The target is thioredoxin from Desulfurobacteriaceae.

Target sequence: MEVKLILFSSKECSRCLALKSKLKELALEFGALFEEVDIDENRELAAERMVFSAPVVVLEVDGRESARWAGIFPLFPIESLLRRISS

Starting antibody Fv, with heavy (HC) and light (LC) chains each numbered sequentially: VH: EVQLQQSGPDLVKPGASVKISCKTSGYTFTDYIMHWVKQSHGKSLEWIGGIDPDDGMTSYNQKFKDKATMTVDKSSSTGYMELRSLTSEDSAVYYCTRGEYYDDRYAYLDYWGQGTLVTVSS VL: DIQMTQTTSSLSASLGDRVTITCSASQGIYENVNWYQQKPDGTVKLLIYYTSRLQSGVPSRFSGSGSGTDYSLTISNLEPEDIATYYCQQVFQPPYTFGGGTKLEIK

Predicted complex (target, then binder):
């Protein structure tokens, strides 16, 4: 079972650097993969995933999207889902 | 002691705008998200949105994105919500409330203002 | 949007009773549920967060439980100051939706 956190970021996203650091730590804690996608450099992928602004975090299990968070959000809901998946 | 003190009630005409203030004290204003919640008479609470006072970034419930505008003034530790193009459906009590923002914290609204009654008259 | 349903809108109980208020989500929310108390004067107070964690200063007679889509708030020894309306809220994904409320009255 492969669990991945994907951060869709942009150069204009002031909070994305801190969010990236925290998501990497969270992914490591739960044995998940971490990927960052710059939406300005990956316009087609962002459009295909319905990502129109940063930040967006997507949680995938075996390549299928389980949940996403956009804008302002605490990480505990993401942690709670990761904890459930890994238990 | 954490306090969120809201501006007093407003009676306004349809089509007008109103701006509600929420003055905070007892904590570092920029460390927490300010949320706004609507309560219509006889109806449940509705989350309007949240604003990060540190950088002014906002997140809105889609239902309210064309109705409400949230802003902050860091120098006075005060948040604001403006409601525009008022109709009778906007008559409600509006609350500001403090929420956890930083990422390893639980998502909850721990301190609430006293509420501001907005009445839109015909 | 995730819907939160409190099917009981009003509830009467006697002092000292054990009262349980329920809340159902339209999908799994992974225990991301908060409970709030709104007094008749409009004052709102956080009681419980993350299903079962008691906020500081809240009496121990309040407790919460649940998993999946089904959650509850229990008051183990009803007191006069517990006259209020109780709301659940999901905080798993925005918009952070509330249940319809359960008004508690004491006989």
């Amino acid at each position: 079972m492969e669990v991945k956190l994907i951060l869709f970021s942009s150069k204009e996203c002031s909070r994305c650097l801190a969010l990236k650091s925290k998501l990497k730590e969270l992914a490591l804690e739960f044995g998940a993969l971490f990927e960052e996608v710059d939406i300005d450099e990956n316009r087609e992928l962002a459009a295909e995933r319905m990502v129109f602004s940063a930040p967006v975090v997507v949680l995938e299990v075996d390549g299928r999207e389980s949940a996403r968070w956009a804008g302002i959000f605490p990480l505990f809901p993401i942690e709670s889902l990761l904890r459930r998946i890994s238990s | 002691e954490v306090q969120l003190q809201q501006s007093g009630p407003d009676l306004v005409k349809p089509g007008a705008s109103v701006k509600i203030s929420c003055k905070t004290s007892g904590y570092t204003f920029t460390d927490y998200i300010m949320h706004w919640v609507k309560q219509s008479h006889g109806k449940s609470l509705e989350w309007i949105g949240g604003i990060d006072p540190d950088d002014g970034m906002t997140s809105y419930n889609q239902k309210f994105k064309d109705k409400a505008t949230m802003t902050v003034d860091k120098s006075s530790s005060t948040g604001y919500m403006e409601l525009r193009s008022l109709t009778s459906e906007d008559s409600a009590v509006y609350y500001c409330t403090r929420g956890e923002y930083y990422d390893d914290r639980y998502a909850y609204l721990d301190y609430w203002g006293q509420g501001t009654l907005v009445t839109v008259s015909s | 949007d995730i819907q939160m349903t409190q099917t009981t809108s009003s509830l009467s109980a006697s002092l000292g009773d054990r009262v349980t208020i329920t809340c159902s989500a339209s999908q799994g929310i992974y225990e991301n549920v908060n409970w709030y108390q709104q007094k008749p004067d409009g004052t709102v107070k956080l009681l419980i967060y993350y299903t079962s964690r008691l906020q500081s200063g809240v009496p121990s007679r309040f407790s919460g439980s649940g998993s999946g889509t089904d959650y509850s708030l229990t008051i183990s020894n009803l007191e006069p100051e517990d006259i209020a309306t109780y709301y659940c809220q999901q905080v798993f994904q925005p918009p952070y939706t509330f249940g319809g409320g359960t008004k508690l009255e004491i006989k």

All structures, and all verdicts on whether a mutation helps, harms or preserves binding, come from computation rather than measurement.

The first trial makes HC Tyr106Pro in CDR-H3, where the tyrosine rests against the target's Phe76. The mutation is predicted to boost binding, and this variant becomes the baseline. Proline keeps the Phe76 contact, so an aromatic side chain appears unnecessary here. Its ring may stiffen the loop while still offering a nonpolar surface.

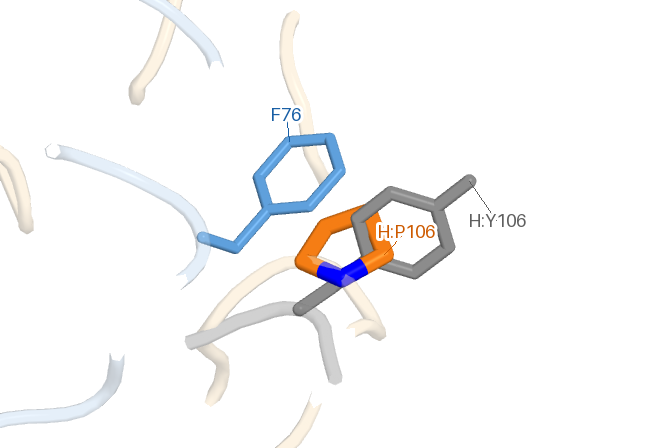
HC Tyr106Pro beside target Phe76, with the old side chain in gray, the new one in orange and target residues in blue. Each close-up shows one of several predicted models, with close polar atoms joined by dashes; the text follows the consensus of the predictions, so the two can differ.

In the same loop, HC Asp104Trp replaces a residue that only grazes the target's Phe76 and Glu79. Predicted binding is essentially unchanged, and the baseline stands. Tryptophan reaches target Lys22, Leu26 and Leu75, but the added contact brings no evident benefit.

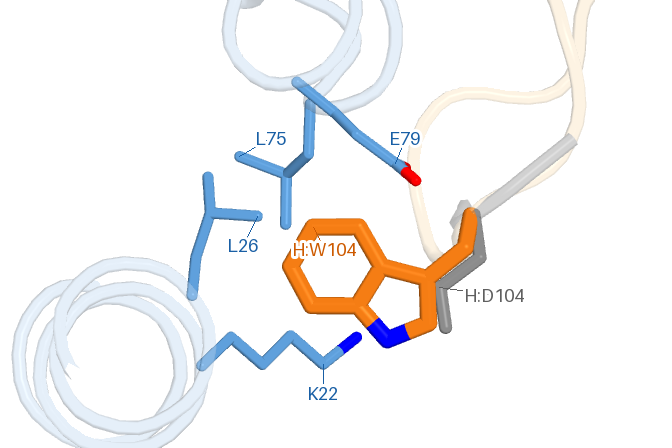
HC Asp104Trp with target Lys22, Leu26, Leu75 and Glu79.

HC Asp104Phe puts a smaller aromatic group in place of the same lightly engaged aspartate. This variant is expected to bind about as well as the baseline and is not retained. Phenylalanine meets the same three target residues as tryptophan, while HC Ser59 gains contact with target Gly71. The two trials suggest that covering this patch contributes little.

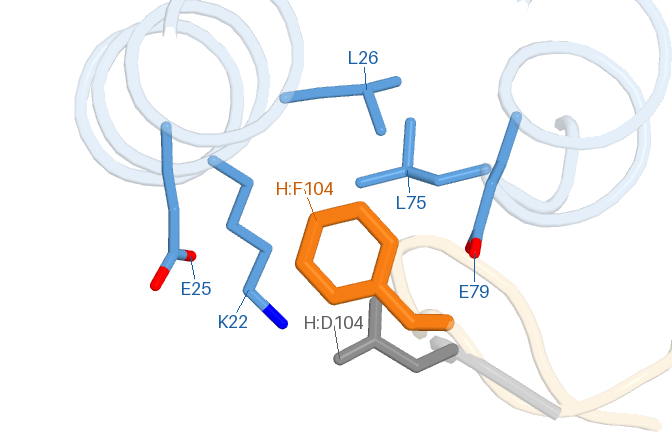
HC Asp104Phe with target Lys22, Glu25, Leu26, Leu75 and Glu79.

The next trial combines LC Tyr30Arg and LC Tyr96Phe. Tyr30, in CDR-L1, lies along the target's helical residues Ser80, Leu81 and Arg84, while Tyr96, in CDR-L3, skims target Ile72, Phe73 and Pro74. The pair is predicted to diminish binding sharply and is discarded. Arg30 loses Ser80 and brings a positive charge close to Arg84, Phe96 settles against Pro74, and HC Asp55 loses its salt bridge to target Arg15. Repulsion between the arginines is a plausible cause, although neither mutation is tested alone.

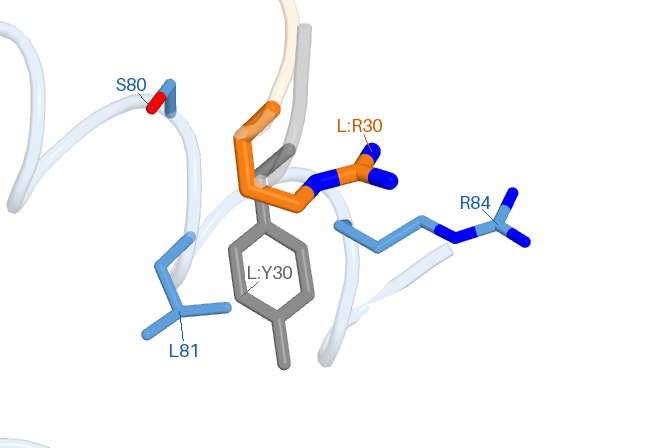
LC Tyr30Arg with target Ser80, Leu81 and Arg84.

HC Tyr102Phe is then paired with LC Tyr50Leu. The first tyrosine, in CDR-H3, contacts target Arg15, Leu19 and Phe73, and the second, in CDR-L2, contacts Phe76. Binding is predicted to hold steady, so the baseline stays. Phe102 exchanges Phe73 for Leu75, Leu50 still meets Phe76, and the bridge from HC Asp55 to Arg15 again disappears. Neither hydroxyl seems essential, though opposing effects could cancel.

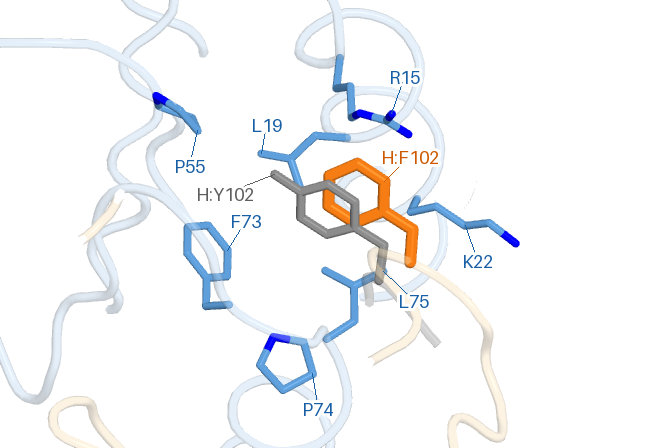
HC Tyr102Phe with target residues including Arg15, Leu19, Phe73 and Leu75.

HC Tyr102Trp enlarges the ring that lies against target Arg15, Leu19 and Phe73. The variant is expected to be a comparable binder and is set aside. Tryptophan keeps all three partners, and LC Glu31 picks up a salt bridge to target Arg84. The aromatic side chains tried at HC position 102 appear largely interchangeable.

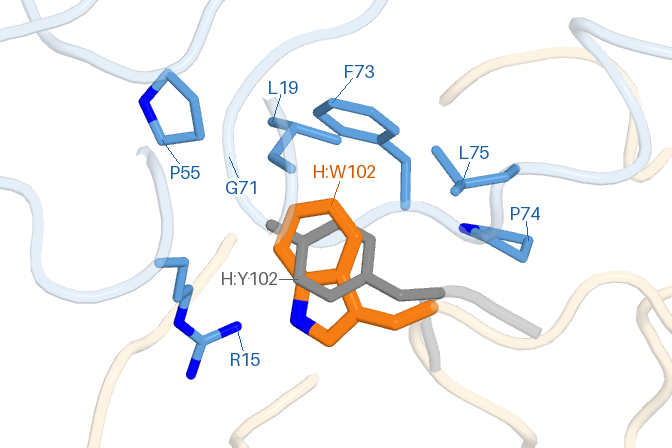
HC Tyr102Trp with target residues including Arg15, Leu19 and Phe73.

With HC Tyr102Glu, an acidic side chain takes the place of that ring beside Arg15, Leu19 and Phe73. The result is expected to be a stronger binder and becomes the new baseline. Glutamate gives up those contacts and merely brushes target Pro74. Its neighbor HC Asp103 gains a hydrogen bond to the backbone of target Leu75, while hydrogen bonds from HC Asp55 to target Ser14 and from LC Gln93 to the target's Arg68 backbone are lost. The contacts do not readily explain the gain, although removing the ring may let CDR-H3 sit more favorably.

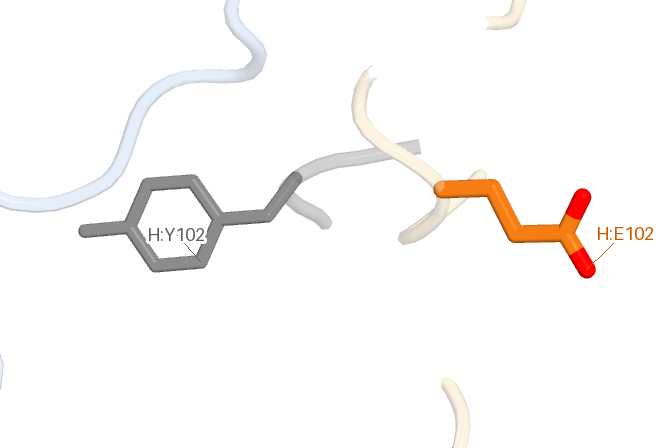
HC Tyr102Glu, with the old binder laid onto the new pose and no target residue near enough to be drawn.

In CDR-H2, HC Asp55Arg reverses the charge of a residue that forms a salt bridge with target Arg15. A much weaker binder is expected, and the mutation is dropped. Arg55 has only marginal contact with target Ser14 and Arg15, and HC Asp52 also loses its contact and salt bridge with Arg15. An added positive charge probably displaces Arg15 from both acidic partners, which would explain why this is costlier than the earlier loss of one bridge.

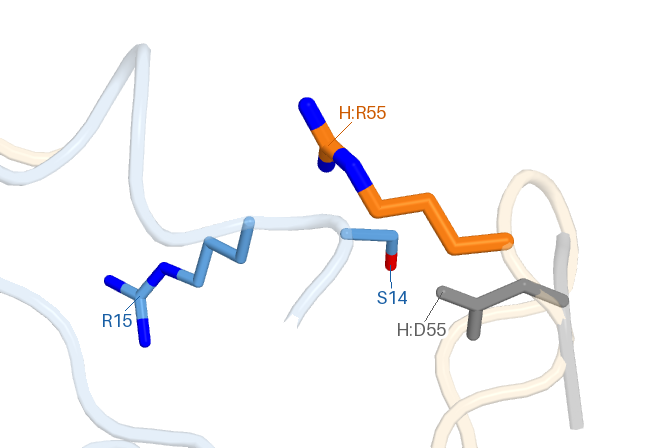
HC Asp55Arg with target Ser14 and Arg15.

HC Arg105Phe and LC Asn32Phe enter together. Arg105, in CDR-H3, is just within reach of target Phe76, while Asn32, in CDR-L1, touches Pro77 and hydrogen-bonds to Ser80. The combination is predicted to boost binding, and both mutations join the baseline. Phe105 remains at the fringe of Pro74 and Phe76, whereas Phe32 spreads across Phe76, Pro77 and Ser80. HC Ser59 gains contact with target Gly71 and a hydrogen bond to the Ala70 backbone, and HC Asp103 forms a backbone-to-backbone bond with Leu75, though LC Tyr30 loses Ser80. Covering the largely nonpolar start of this helix may outweigh the lost hydrogen bond, but the credit cannot be divided between the mutations.

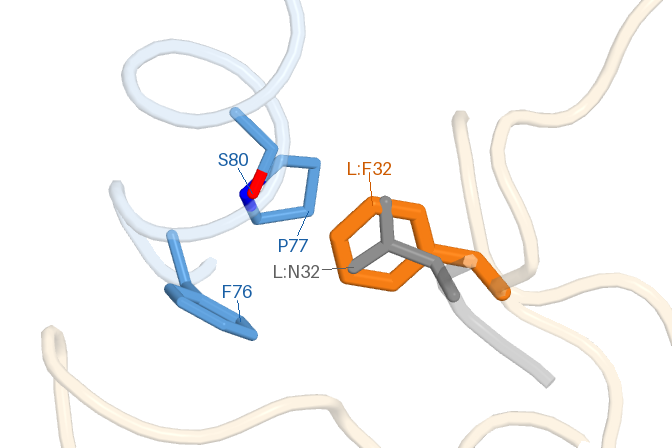
LC Asn32Phe with target Phe76, Pro77 and Ser80.

HC Asp103Tyr alters a CDR-H3 residue that forms a salt bridge with target Lys22, leans on Leu75 and hydrogen-bonds through its backbone to those of Leu75 and Phe76. The change is predicted to diminish binding and is not kept. Tyrosine preserves both backbone bonds and touches Lys22 and Leu75, but it cannot form the salt bridge. The charge pair therefore seems worth more than a ring against the lysine.

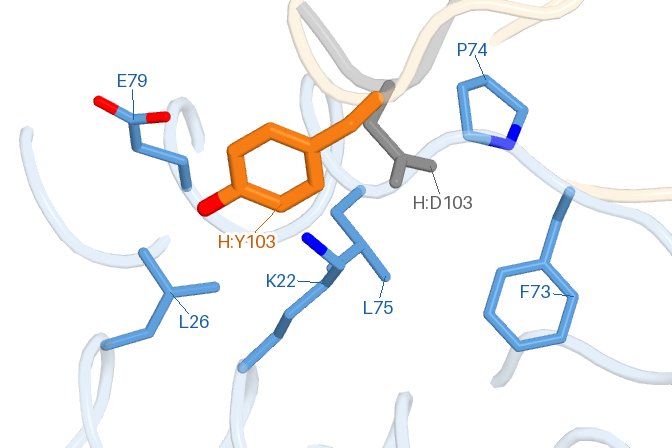
HC Asp103Tyr with target residues including Lys22 and Leu75.

HC Thr58Ile changes a CDR-H2 residue that has only glancing contact with target Ile72. No appreciable shift in binding is predicted, and the baseline is unchanged. Isoleucine is equally peripheral, so its greater hydrophobicity probably goes unused. HC Met57 and Ser59 lose contact with target Gly71, while Ser59 gains a hydrogen bond to the Ile72 backbone.

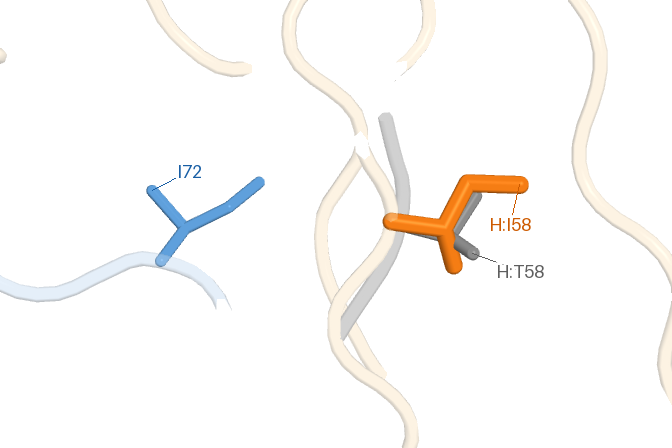
HC Thr58Ile with target Ile72.

Another trial couples HC Met57Glu with HC Asp103Tyr. Met57, in CDR-H2, nestles among target Arg15, Pro55, Gly71 and Ile72, and Asp103 holds Lys22 and the backbone of Leu75 and Phe76. This variant is expected to be a far weaker binder and is discarded. Glu57 retains only Arg15, without a salt bridge. Tyr103 keeps its Leu75 contact and the Phe76 backbone bond but loses Lys22, and HC Tyr101 gains a hydrogen bond to Arg15. Since the predicted loss exceeds that of Asp103Tyr alone, a charge probably suits methionine's mostly nonpolar niche poorly.

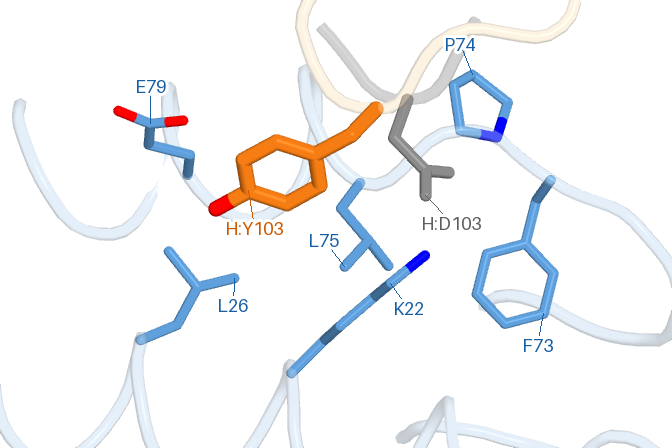
HC Asp103Tyr with target Lys22, Leu26, Phe73, Pro74, Leu75 and Glu79.

LC Phe32Pro replaces the ring that spans target Phe76, Pro77 and Ser80. It is predicted to diminish binding greatly, so phenylalanine stays. Proline reaches only Pro77. Among changes elsewhere, HC Met57 and Ser59 lose target Gly71, and Ser59 loses its bond to Ala70. Reduced coverage of the helix is a likely cause, and proline may also distort CDR-L1.

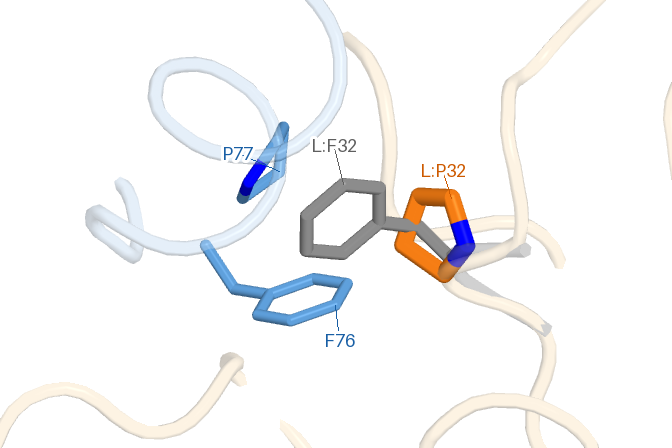
LC Phe32Pro with target Phe76 and Pro77, the old binder laid onto the new pose.

In CDR-L3, LC Phe92Leu accompanies LC Pro94Asn. Phe92 contacts target Ala67, Trp69, Pro77 and Leu81 and hydrogen-bonds to Trp69 through its own backbone, while Pro94 also rests on Trp69. The pair is expected to give a weaker binder and is not adopted. Leu92 keeps the hydrogen bond but otherwise reaches only Leu81, and Asn94 trades Trp69 for hydrogen bonds to the target backbone at Ala70 and Ile72. These bonds apparently fail to repay the lost nonpolar contact, though either mutation could be responsible.

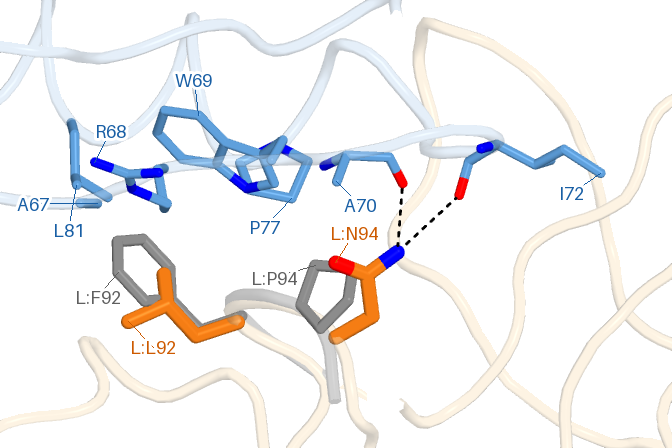
LC Phe92Leu and Pro94Asn with target residues including Ala67, Trp69, Ala70, Ile72, Pro77 and Leu81.

HC Ile33His is combined with HC Asp103Asn. Ile33, in CDR-H1, sits against target Ile72, while Asp103 engages Lys22, Leu75 and Phe76. Together they are predicted to diminish binding, leaving the baseline in place. His33 still meets Ile72, but Asn103 has no persistent contact with the target. Losing the charge at position 103 fits the tyrosine result, although a cost from the more polar histidine cannot be excluded.

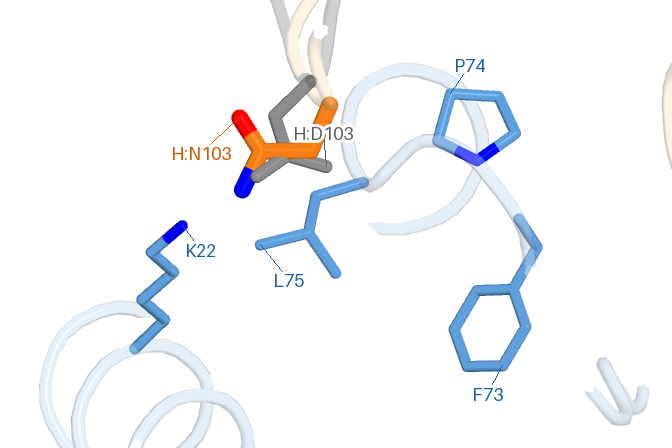
HC Asp103Asn with target Lys22, Phe73, Pro74 and Leu75.

The best design overall carries HC Tyr102Glu, Arg105Phe and Tyr106Pro together with LC Asn32Phe. Its interface is modelled with confidence, and it is expected to be a much stronger binder than the starting antibody.

Final sequence: VH: EVQLQQSGPDLVKPGASVKISCKTSGYTFTDYIMHWVKQSHGKSLEWIGGIDPDDGMTSYNQKFKDKATMTVDKSSSTGYMELRSLTSEDSAVYYCTRGEYEDDFPAYLDYWGQGTLVTVSS VL: DIQMTQTTSSLSASLGDRVTITCSASQGIYEFVNWYQQKPDGTVKLLIYYTSRLQSGVPSRFSGSGSGTDYSLTISNLEPEDIATYYCQQVFQPPYTFGGGTKLEIK

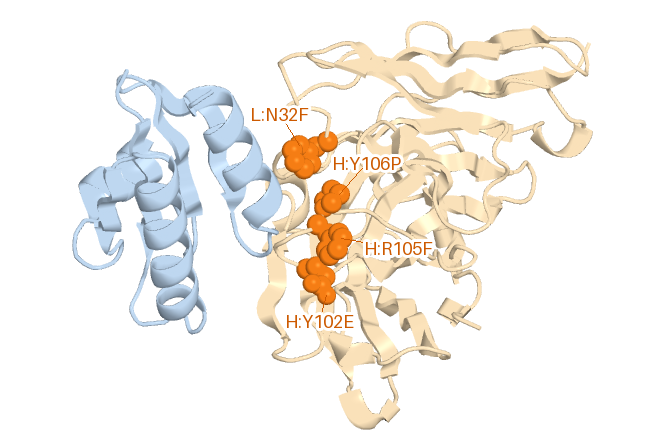
The final complex, with the target in pale blue, the binder in pale orange and side chains that differ from the start as orange spheres.

Against this thioredoxin, the predictions favor a binder that covers the nonpolar surface and pairs acids with the basic residues around it. They favor aromatic rings at LC 32, over target Phe76, Pro77 and Ser80, and at LC 30 and 92, toward Leu81 and Trp69. They also favor proline at HC 106 against Phe76, and keeping the nonpolar HC Ile33 and Met57 around Ile72 and LC Pro94 on Trp69. Acidic side chains belong at HC 52 and 55 for Arg15, at HC 103 for Lys22 and at LC 31 for Arg84. Glutamate is preferred to a ring at HC 102, while extra hydrophobic bulk at HC 58 or 104 offers no predicted gain. The changes to avoid are positive charge near Arg15 or Arg84, removal of the acid facing Lys22, a charge in place of HC Met57, and proline at LC 32.